# Side-chain swaps in a nanobody against a DUF4440 protein

The starting design is a 120-residue nanobody that lays its CDR3 loop along a strand of the target, a DUF4440 domain-containing protein from Actinomycetota, and against the neighbouring helices. All structures and outcomes here are computed predictions, with no experimental confirmation.

Target: MSAQDDAELVRRGYEAFIAGDMEWLNEHLHENVVWHVPGHNVTSGDYRGREDVLGFFAKAVQLALPEFEMHDIVASDDHVVALTTIRWRRNDNGETFQDRIGQVFHLLEGQVVEVWTMGEDLAGYDRFLEGAPA

Starting nanobody: QVQLQESGGGLVQPGGSLRLSCAASGSTSTIRIMGWYRQDPGKGRELVALISRSGIAGYAGSVKGRFTISRDNAKNTVYLEMSSLKPEDTAVYYCNAIAGGGRLRLDGFWGQGTQVTVSS

Modelled complex:
């Protein structure tokens, strides 16, 4: 698998997430995937395994509706970094938040095995989610 | 573009039952999740129940075991069966749809709301 193939897989992953293509998402998550969600909000923590990660995706979109603006997707041997601006809208009250993030994907044989996210304003995101139901 | 039309609200005594309906029209193939929220005057909208395109349902803790969400894909309609109604279930109930499938964005659509009143 080339670095370019890995970057394209991650790009397709964002598209599959927005489309709700659960079959594709499930096939490209490693069975032992770990998804790290940073911060101190209702979504923060580690999600382990395909079912837990897909459950997190479902829960997260009903809290806040994303729009991803992709700046670049760069890859090395084992990692892909997606550089994006995310614009969020709370589904319950319409409040908005915007951040620039680097989302890091560790791939193994065409499957995502680990993810973590670095954001410019994590504290702001935590505040944006205050009052959200668990 | 998605349009949502609620119906089925009304006045009911405590312990009673109601069935809400929400018919979707427009670009319905783009809908990923439909659900019900409710709102008291002066408060934000509270999630009540959700259902995915595949029929997987979720509920707020306050209504679990009393409310059932279901969908009829042929009619593009979701239903909320409400039983064992309590005065605290009194609210305007809004249908919500979350849609996507392009431009890396999710959009939310809302109905006009239907009043549910539970009182003796």
């Amino acid at each position: 698998m080339s670095a370019q193939d890995d970057a394209e897989l991650v790009r397709r992953g964002y598209e599959a997430f927005i489309a709700g293509d659960m079959e594709w998402l499930n096939e490209h998550l490693h069975e032992n995937v770990v998804w790290h969600v940073p911060g101190h909000n209702v979504t923060s923590g580690d999600y382990r395994g395909r079912e837990d990660v897909l459950g997190f995706f479902a829960k997260a979109v009903q809290l806040a509706l994303p729009e991803f603006e992709m700046h670049d997707i760069v890859a090395s041997d084992d990692h892909v970094v997606a550089l994006t601006t995310i614009r969020w809208r709370r589904n319950d009250n319409g409040e908005t938040f915007q951040d620039r993030i680097g989302q890091v994907f560790h791939l193994l044989e065409g499957q995502v095995v680990e993810v973590w996210t670095m954001g410019e304003d994590l504290a702001g995101y935590d505040r944006f989610l205050e009052g959200a139901p668990a | 573009q998605v349009q949502l039309q609620e119906s089925g609200g009304g006045l009911v005594q405590p312990g009673g039952s109601l069935r809400l309906s929400c018919a979707a029209s427009g670009s319905t193939s783009t809908i990923r999740i439909m659900g019900w929220y409710r709102q008291d005057p002066g408060k934000g909208r509270e999630l009540v129940a959700l259902i995915s395109r595949s029929g997987i349902a979720g509920y707020a803790g306050s209504v679990k075991g009393r409310f059932t969400i279901s969908r009829d894909n042929a009619k593009n309609t979701v239903y909320l069966e409400m039983s064992s109604l309590k005065p605290e279930d009194t609210a305007v109930y809004y249908c919500n749809a979350i849609a996507g499938g392009g431009r890396l964005r999710l959009d939310g659509f809302w109905g006009q709301g239907t009043q549910v009143t539970v009182s003796s």

Numbering is sequential along each chain and follows no antibody scheme. Binder L104 and L106 form backbone hydrogen bonds with target F68 and P66, respectively, and cover a largely hydrophobic patch around target I18. Binder Y37, N96 and W110 gather at target N91, while R32 in CDR1 hydrogen-bonds to the target backbone at F17 and I18. Each round is compared with the reference, the best design so far.

## Round 1: R105Y

R105Y ranks far worse than the starting design. The arginine lies against target E67, whereas the tyrosine variant has no reliable placement. Trading a flexible, positive side chain for a neutral ring may suit this acidic neighbour poorly.

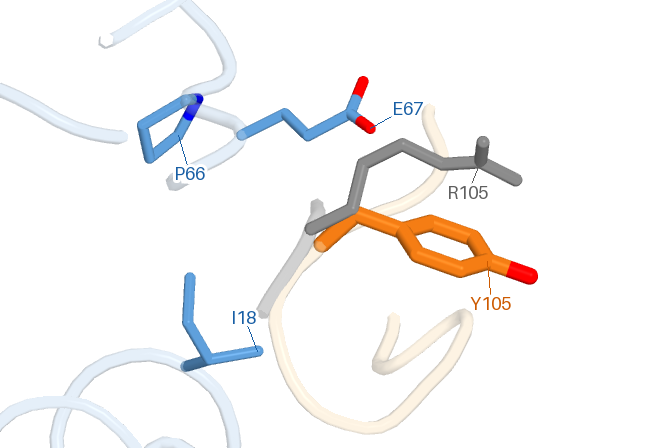
R105Y near target I18, P66 and E67, with the old side chain gray, the new one orange and target residues blue. Each close-up shows one of several predicted models, with close polar atoms joined by dashes; the discussion ignores those that don't recur across predictions.

## Round 2: L104A+R105M

L104A+R105M also ranks far worse, and its position on the target is uncertain. L104 ordinarily touches target Y14, E15, I18, F68 and M70, a surface alanine is probably too small to cover. Methionine also removes the charge beside target E67, so either swap could be responsible.

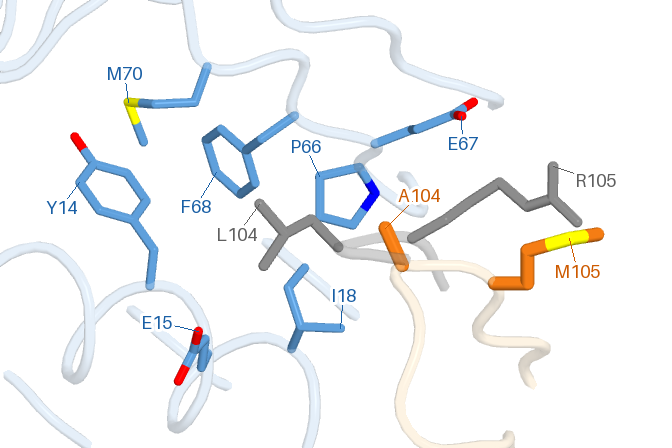
L104A+R105M with target Y14, I18, E67, F68 and M70.

## Round 3: G101E+G102S

With G101E+G102S, the design ranks far worse and cannot be placed confidently. G101 only grazes target I18 and G102 has no lasting contact, so the contacts do not explain the drop. The loop's shape may be disturbed.

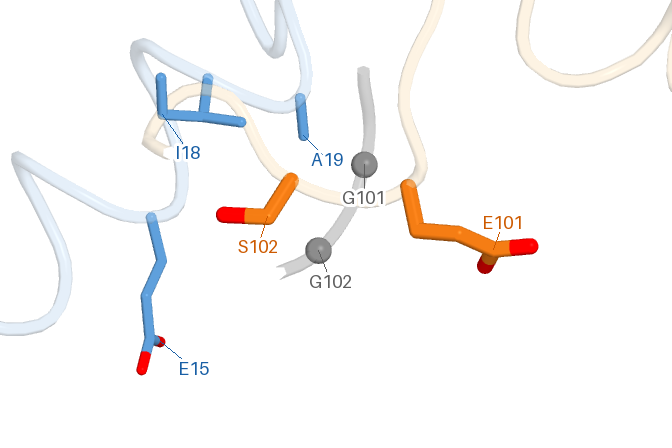
G101E+G102S, overlaid on the reference pose, near target E15, I18 and A19.

## Round 4: L106I

L106I ranks far worse. The leucine nestles among target I18, V61, L65 and P66, and its isomer leaves no dependable binding pose. Isoleucine branches closer to the backbone, which suggests that this site needs a particular shape as well as hydrophobicity.

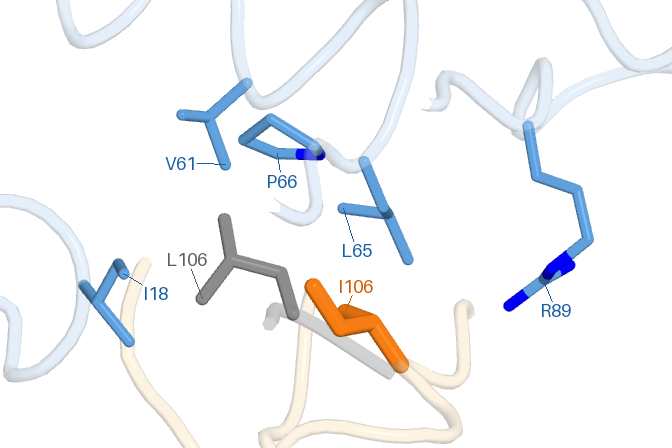
L106I among target I18, V61, L65, P66 and R89.

## Round 5: N96G+G102N

The pair N96G+G102N ranks far worse, again without a trustworthy pose. Glycine lacks the amide through which N96 can hydrogen-bond to target N91. Position 102 has no steady contact in the reference, but replacing its glycine could also strain the loop.

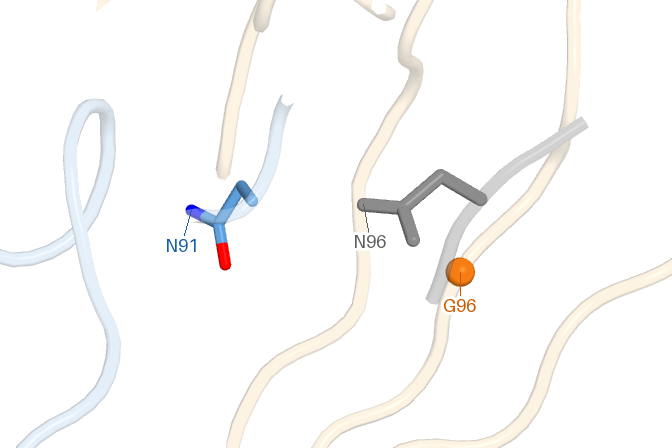
N96G beside target N91.

## Round 6: G100A

G100A ranks better and becomes the reference. Glycine and alanine both merely brush target I18, so no new contact accounts for the gain. The added methyl group may steady CDR3 by restricting its backbone.

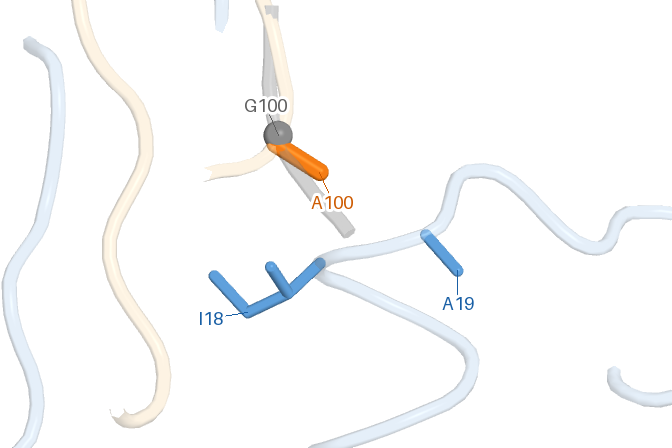
G100A near target I18 and A19.

## Round 7: R32Y+L106T

Against the new reference, R32Y+L106T ranks far worse and has no convincing placement. R32 had hydrogen-bonded to the backbone of target F17 and rested on A19 and G20. Threonine brings polarity and early branching to position 106, a plausible cause given L106I, although the tyrosine may contribute.

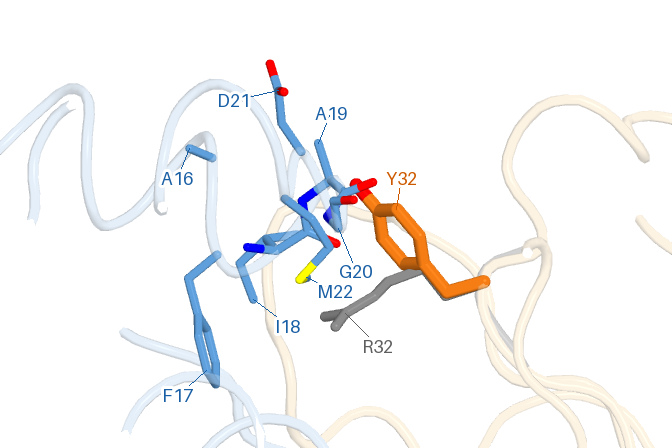
R32Y, overlaid on the reference pose, near target F17, I18, A19 and G20.

## Round 8: L50H+R105L

L50H+R105L ranks far worse. Position 50 still touches target Q62 and position 105 still touches target E67, leaving the result unexplained by contacts. Lost charge attraction at 105 is one possibility, and a poor fit of the polar histidine is another.

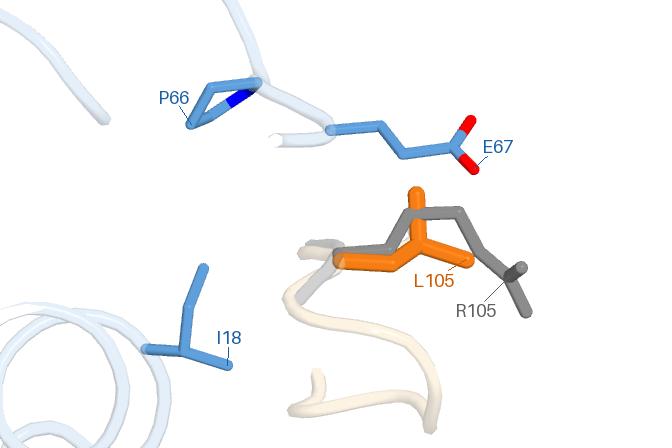
R105L with target I18, P66 and E67.

## Round 9: I98L

The single swap I98L ranks far worse. Isoleucine lies against target L65 and N91, while leucine meets V61 instead. Binder R32 also loses its hydrogen bond to target F17 and its contact with G20, suggesting that the altered branching shifts the wider interface.

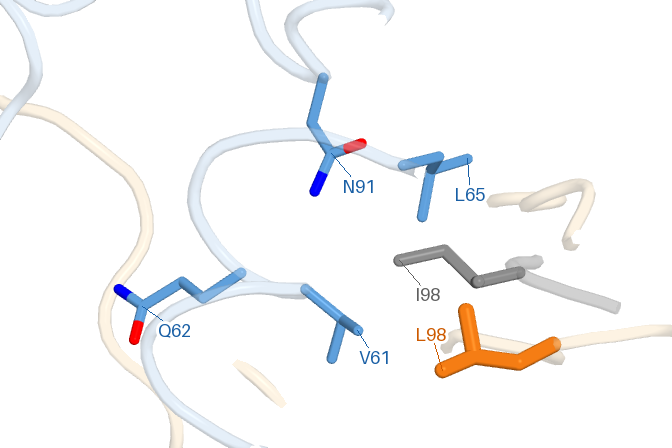
I98L among target V61, Q62, L65 and N91.

## Round 10: S54E+G108S

S54E+G108S ranks better, and both swaps join G100A in the reference. Where glycine only skimmed target L65, S108 rests against it and hydrogen-bonds to target N91, a natural role for a small hydroxyl side chain. Position 54, previously without steady contact, lightly touches target G20 and M22, and binder R53 gains a hydrogen bond to the backbone of target A19. Either swap could supply the benefit.

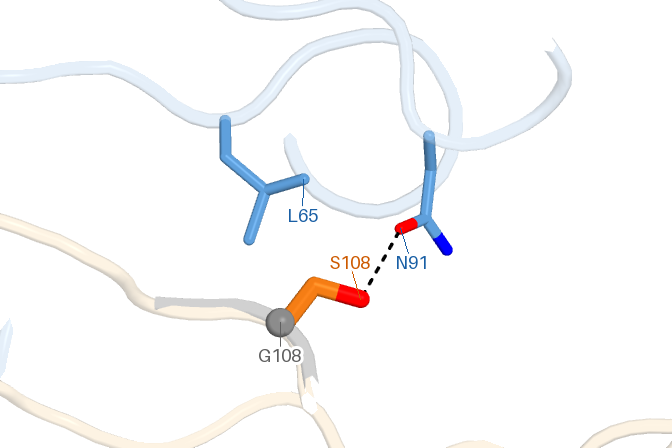
G108S beside target L65 and N91.

## Round 11: R53L+N96S

With R53L+N96S, the design ranks far worse. The hydrogen bonds from these positions to target A19 and N91 disappear: leucine's side chain cannot donate one, and serine is probably too short. Binder Y37 also loses its bond to target N91, so the disturbance extends beyond the swapped residues.

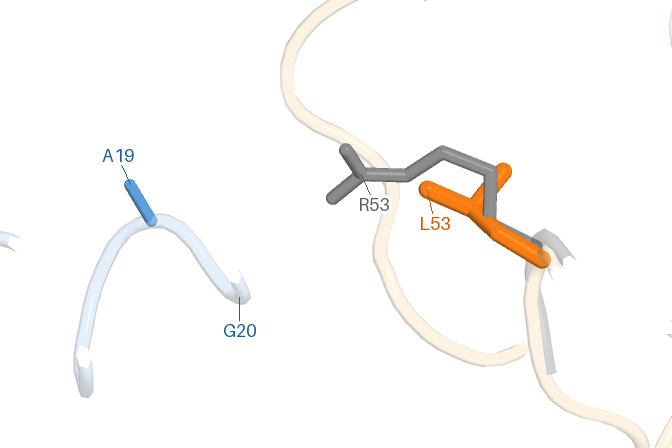
R53L near target A19 and G20.

## Round 12: R105L+L106G

R105L+L106G ranks far worse, with no reliable arrangement of the complex. Glycine removes the side chain that covers target I18, V61, L65 and P66, while leucine removes the charge next to target E67. Both losses plausibly matter.

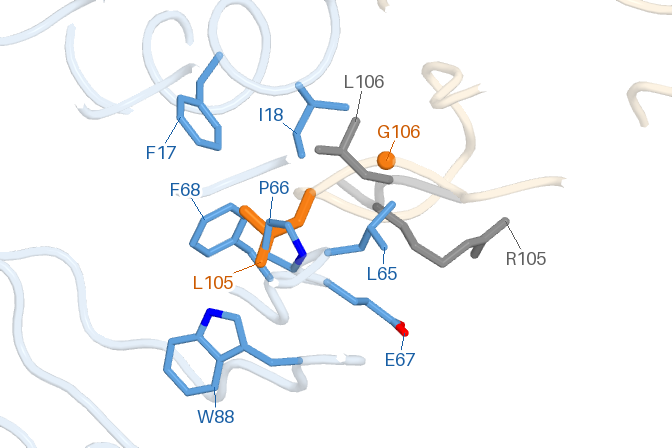
R105L+L106G, overlaid on the reference pose, with target I18, L65, P66 and E67.

## Round 13: R32E+L104R

R32E+L104R likewise ranks far worse and leaves the pose unresolved. Glutamate cannot donate arginine's hydrogen bonds to the backbone of target F17 and I18, and may repel their carbonyl oxygens. R104 would bring a charge to the largely nonpolar surface of target Y14, F68 and M70.

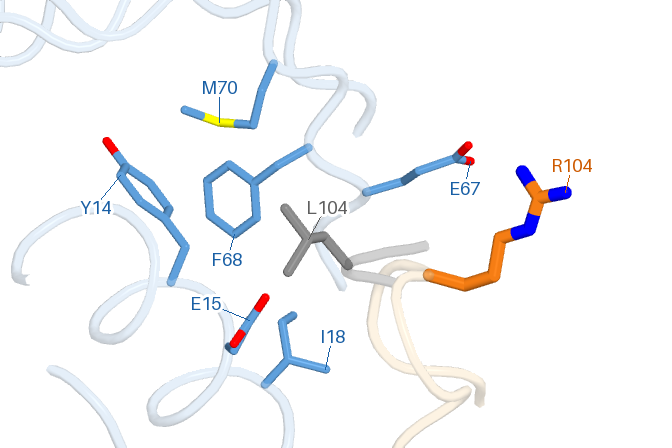
L104R, overlaid on the reference pose, near target Y14, E15, F68 and M70.

## Round 14: S52D+A57T

S52D+A57T ranks about the same and is not carried forward. Neither CDR2 position holds a steady contact before or after, which probably explains their tolerance.

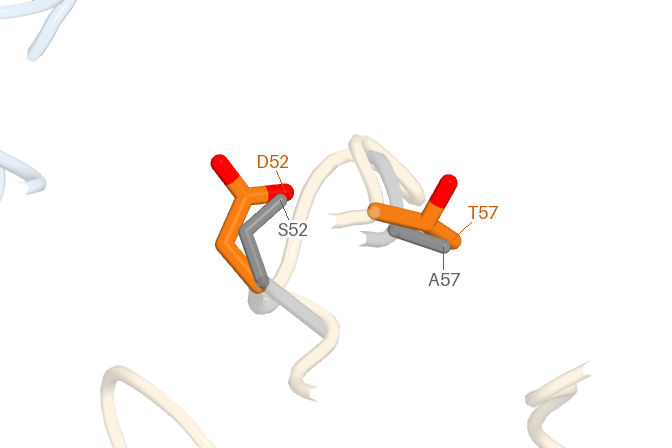
S52D+A57T, with no target residue close enough to draw.

## Round 15: S108Q

S108Q ranks far worse. Glutamine still touches target L65 and hydrogen-bonds to the backbone of target N91, but binder Y37 and N96 lose their bonds to that residue, and I98 leaves target Q62. The longer side chain appears to crowd a network that accommodates serine.

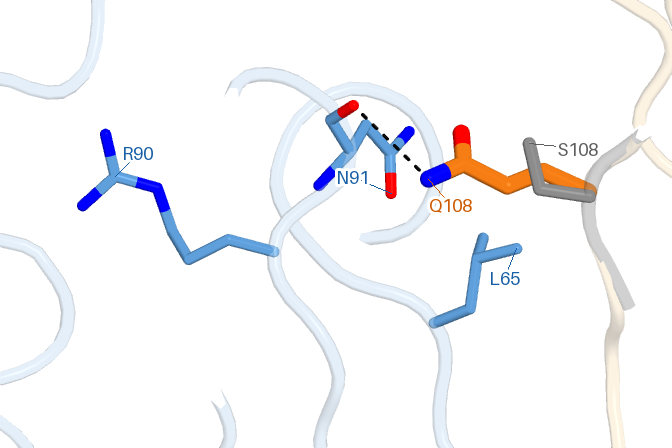
S108Q with target L65, R90 and N91.

## Round 16: I98M+L104W

Together, I98M+L104W rank far worse. Methionine keeps target L65 but loses Q62. Tryptophan preserves the backbone bond to target F68 while exchanging contact with target I18 for R11. Binder R103 gains a salt bridge to target E15 but approaches the like-charged R11, and binder R53 loses its bond to target A19. The bulky ring may displace the loop, though its effect is not isolated.

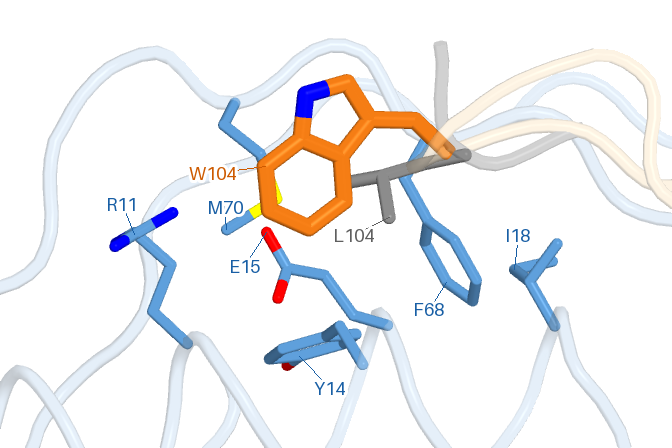
L104W among target R11, Y14, E15, I18, F68 and M70.

## Round 17: R32L+G101V

R32L+G101V ranks better, and both swaps enter the reference. Leucine stays against target A19 and G20 without arginine's bonds to the backbone, while V101 gives up glycine's faint touch on target I18. Binder R53 gains a hydrogen bond to the backbone of target G20, I98 reaches target V61, and R103 meets target E15, although L104 leaves target E15, I18 and M70. The gain may reflect a resettled interface and cannot be assigned to either swap.

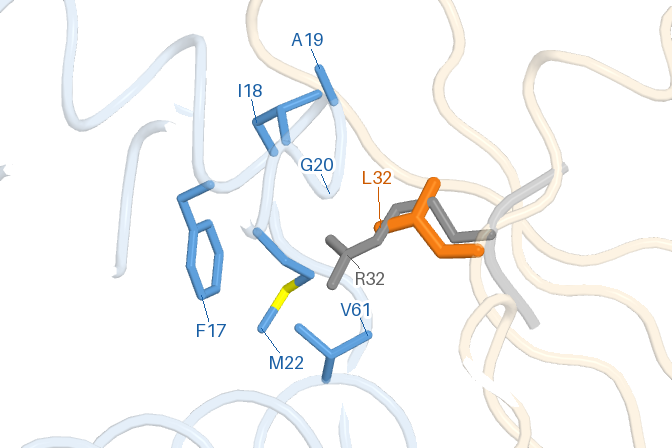
R32L near target F17, I18, A19 and G20.

## Round 18: I98Y

I98Y ranks far worse. Tyrosine retains isoleucine's contacts with target V61, Q62 and L65 and adds hydrogen bonds to N91 and the Q62 backbone, while binder Y37 loses its bond to target Q62. These changes hardly explain so large a drop; the ring may be too bulky.

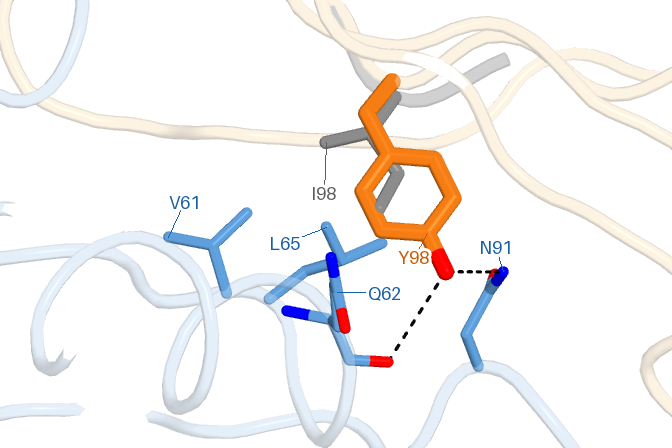
I98Y among target V61, Q62, L65 and N91.

## The design with R32L+S54E+G100A+G101V+G108S

The best design is the reference from round 17. It ranks far better than the start and has a confidently predicted interface.

Final nanobody: QVQLQESGGGLVQPGGSLRLSCAASGSTSTILIMGWYRQDPGKGRELVALISREGIAGYAGSVKGRFTISRDNAKNTVYLEMSSLKPEDTAVYYCNAIAAVGRLRLDSFWGQGTQVTVSS

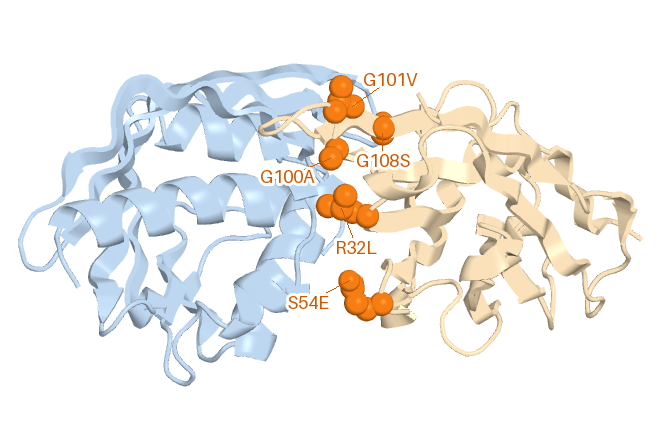
The final complex, with the target pale blue, the binder pale orange and side chains that differ from the start as orange spheres.

The predictions favor a CDR3 that pairs its backbone with target P66 and F68 and presents L104, R105 and L106, with I98 against target V61, Q62 and L65. Single swaps support isoleucine at 98, arginine at 105 and leucine at 106, whereas the case for L104 rests on paired swaps.

Around target N91, they favor hydrogen bonds from binder Y37, N96 and a small S108. Along target I18 to M22, the preferred design offers A100, a hydrophobic L32, a hydrogen-donating R53 and E54, though only alanine's benefit is isolated. The changes to avoid appear to be altered branching at binder 98 or 106, bulk at 98, 104 or 108, shrinking either central leucine or making it polar, and removing the positive charge beside target E67.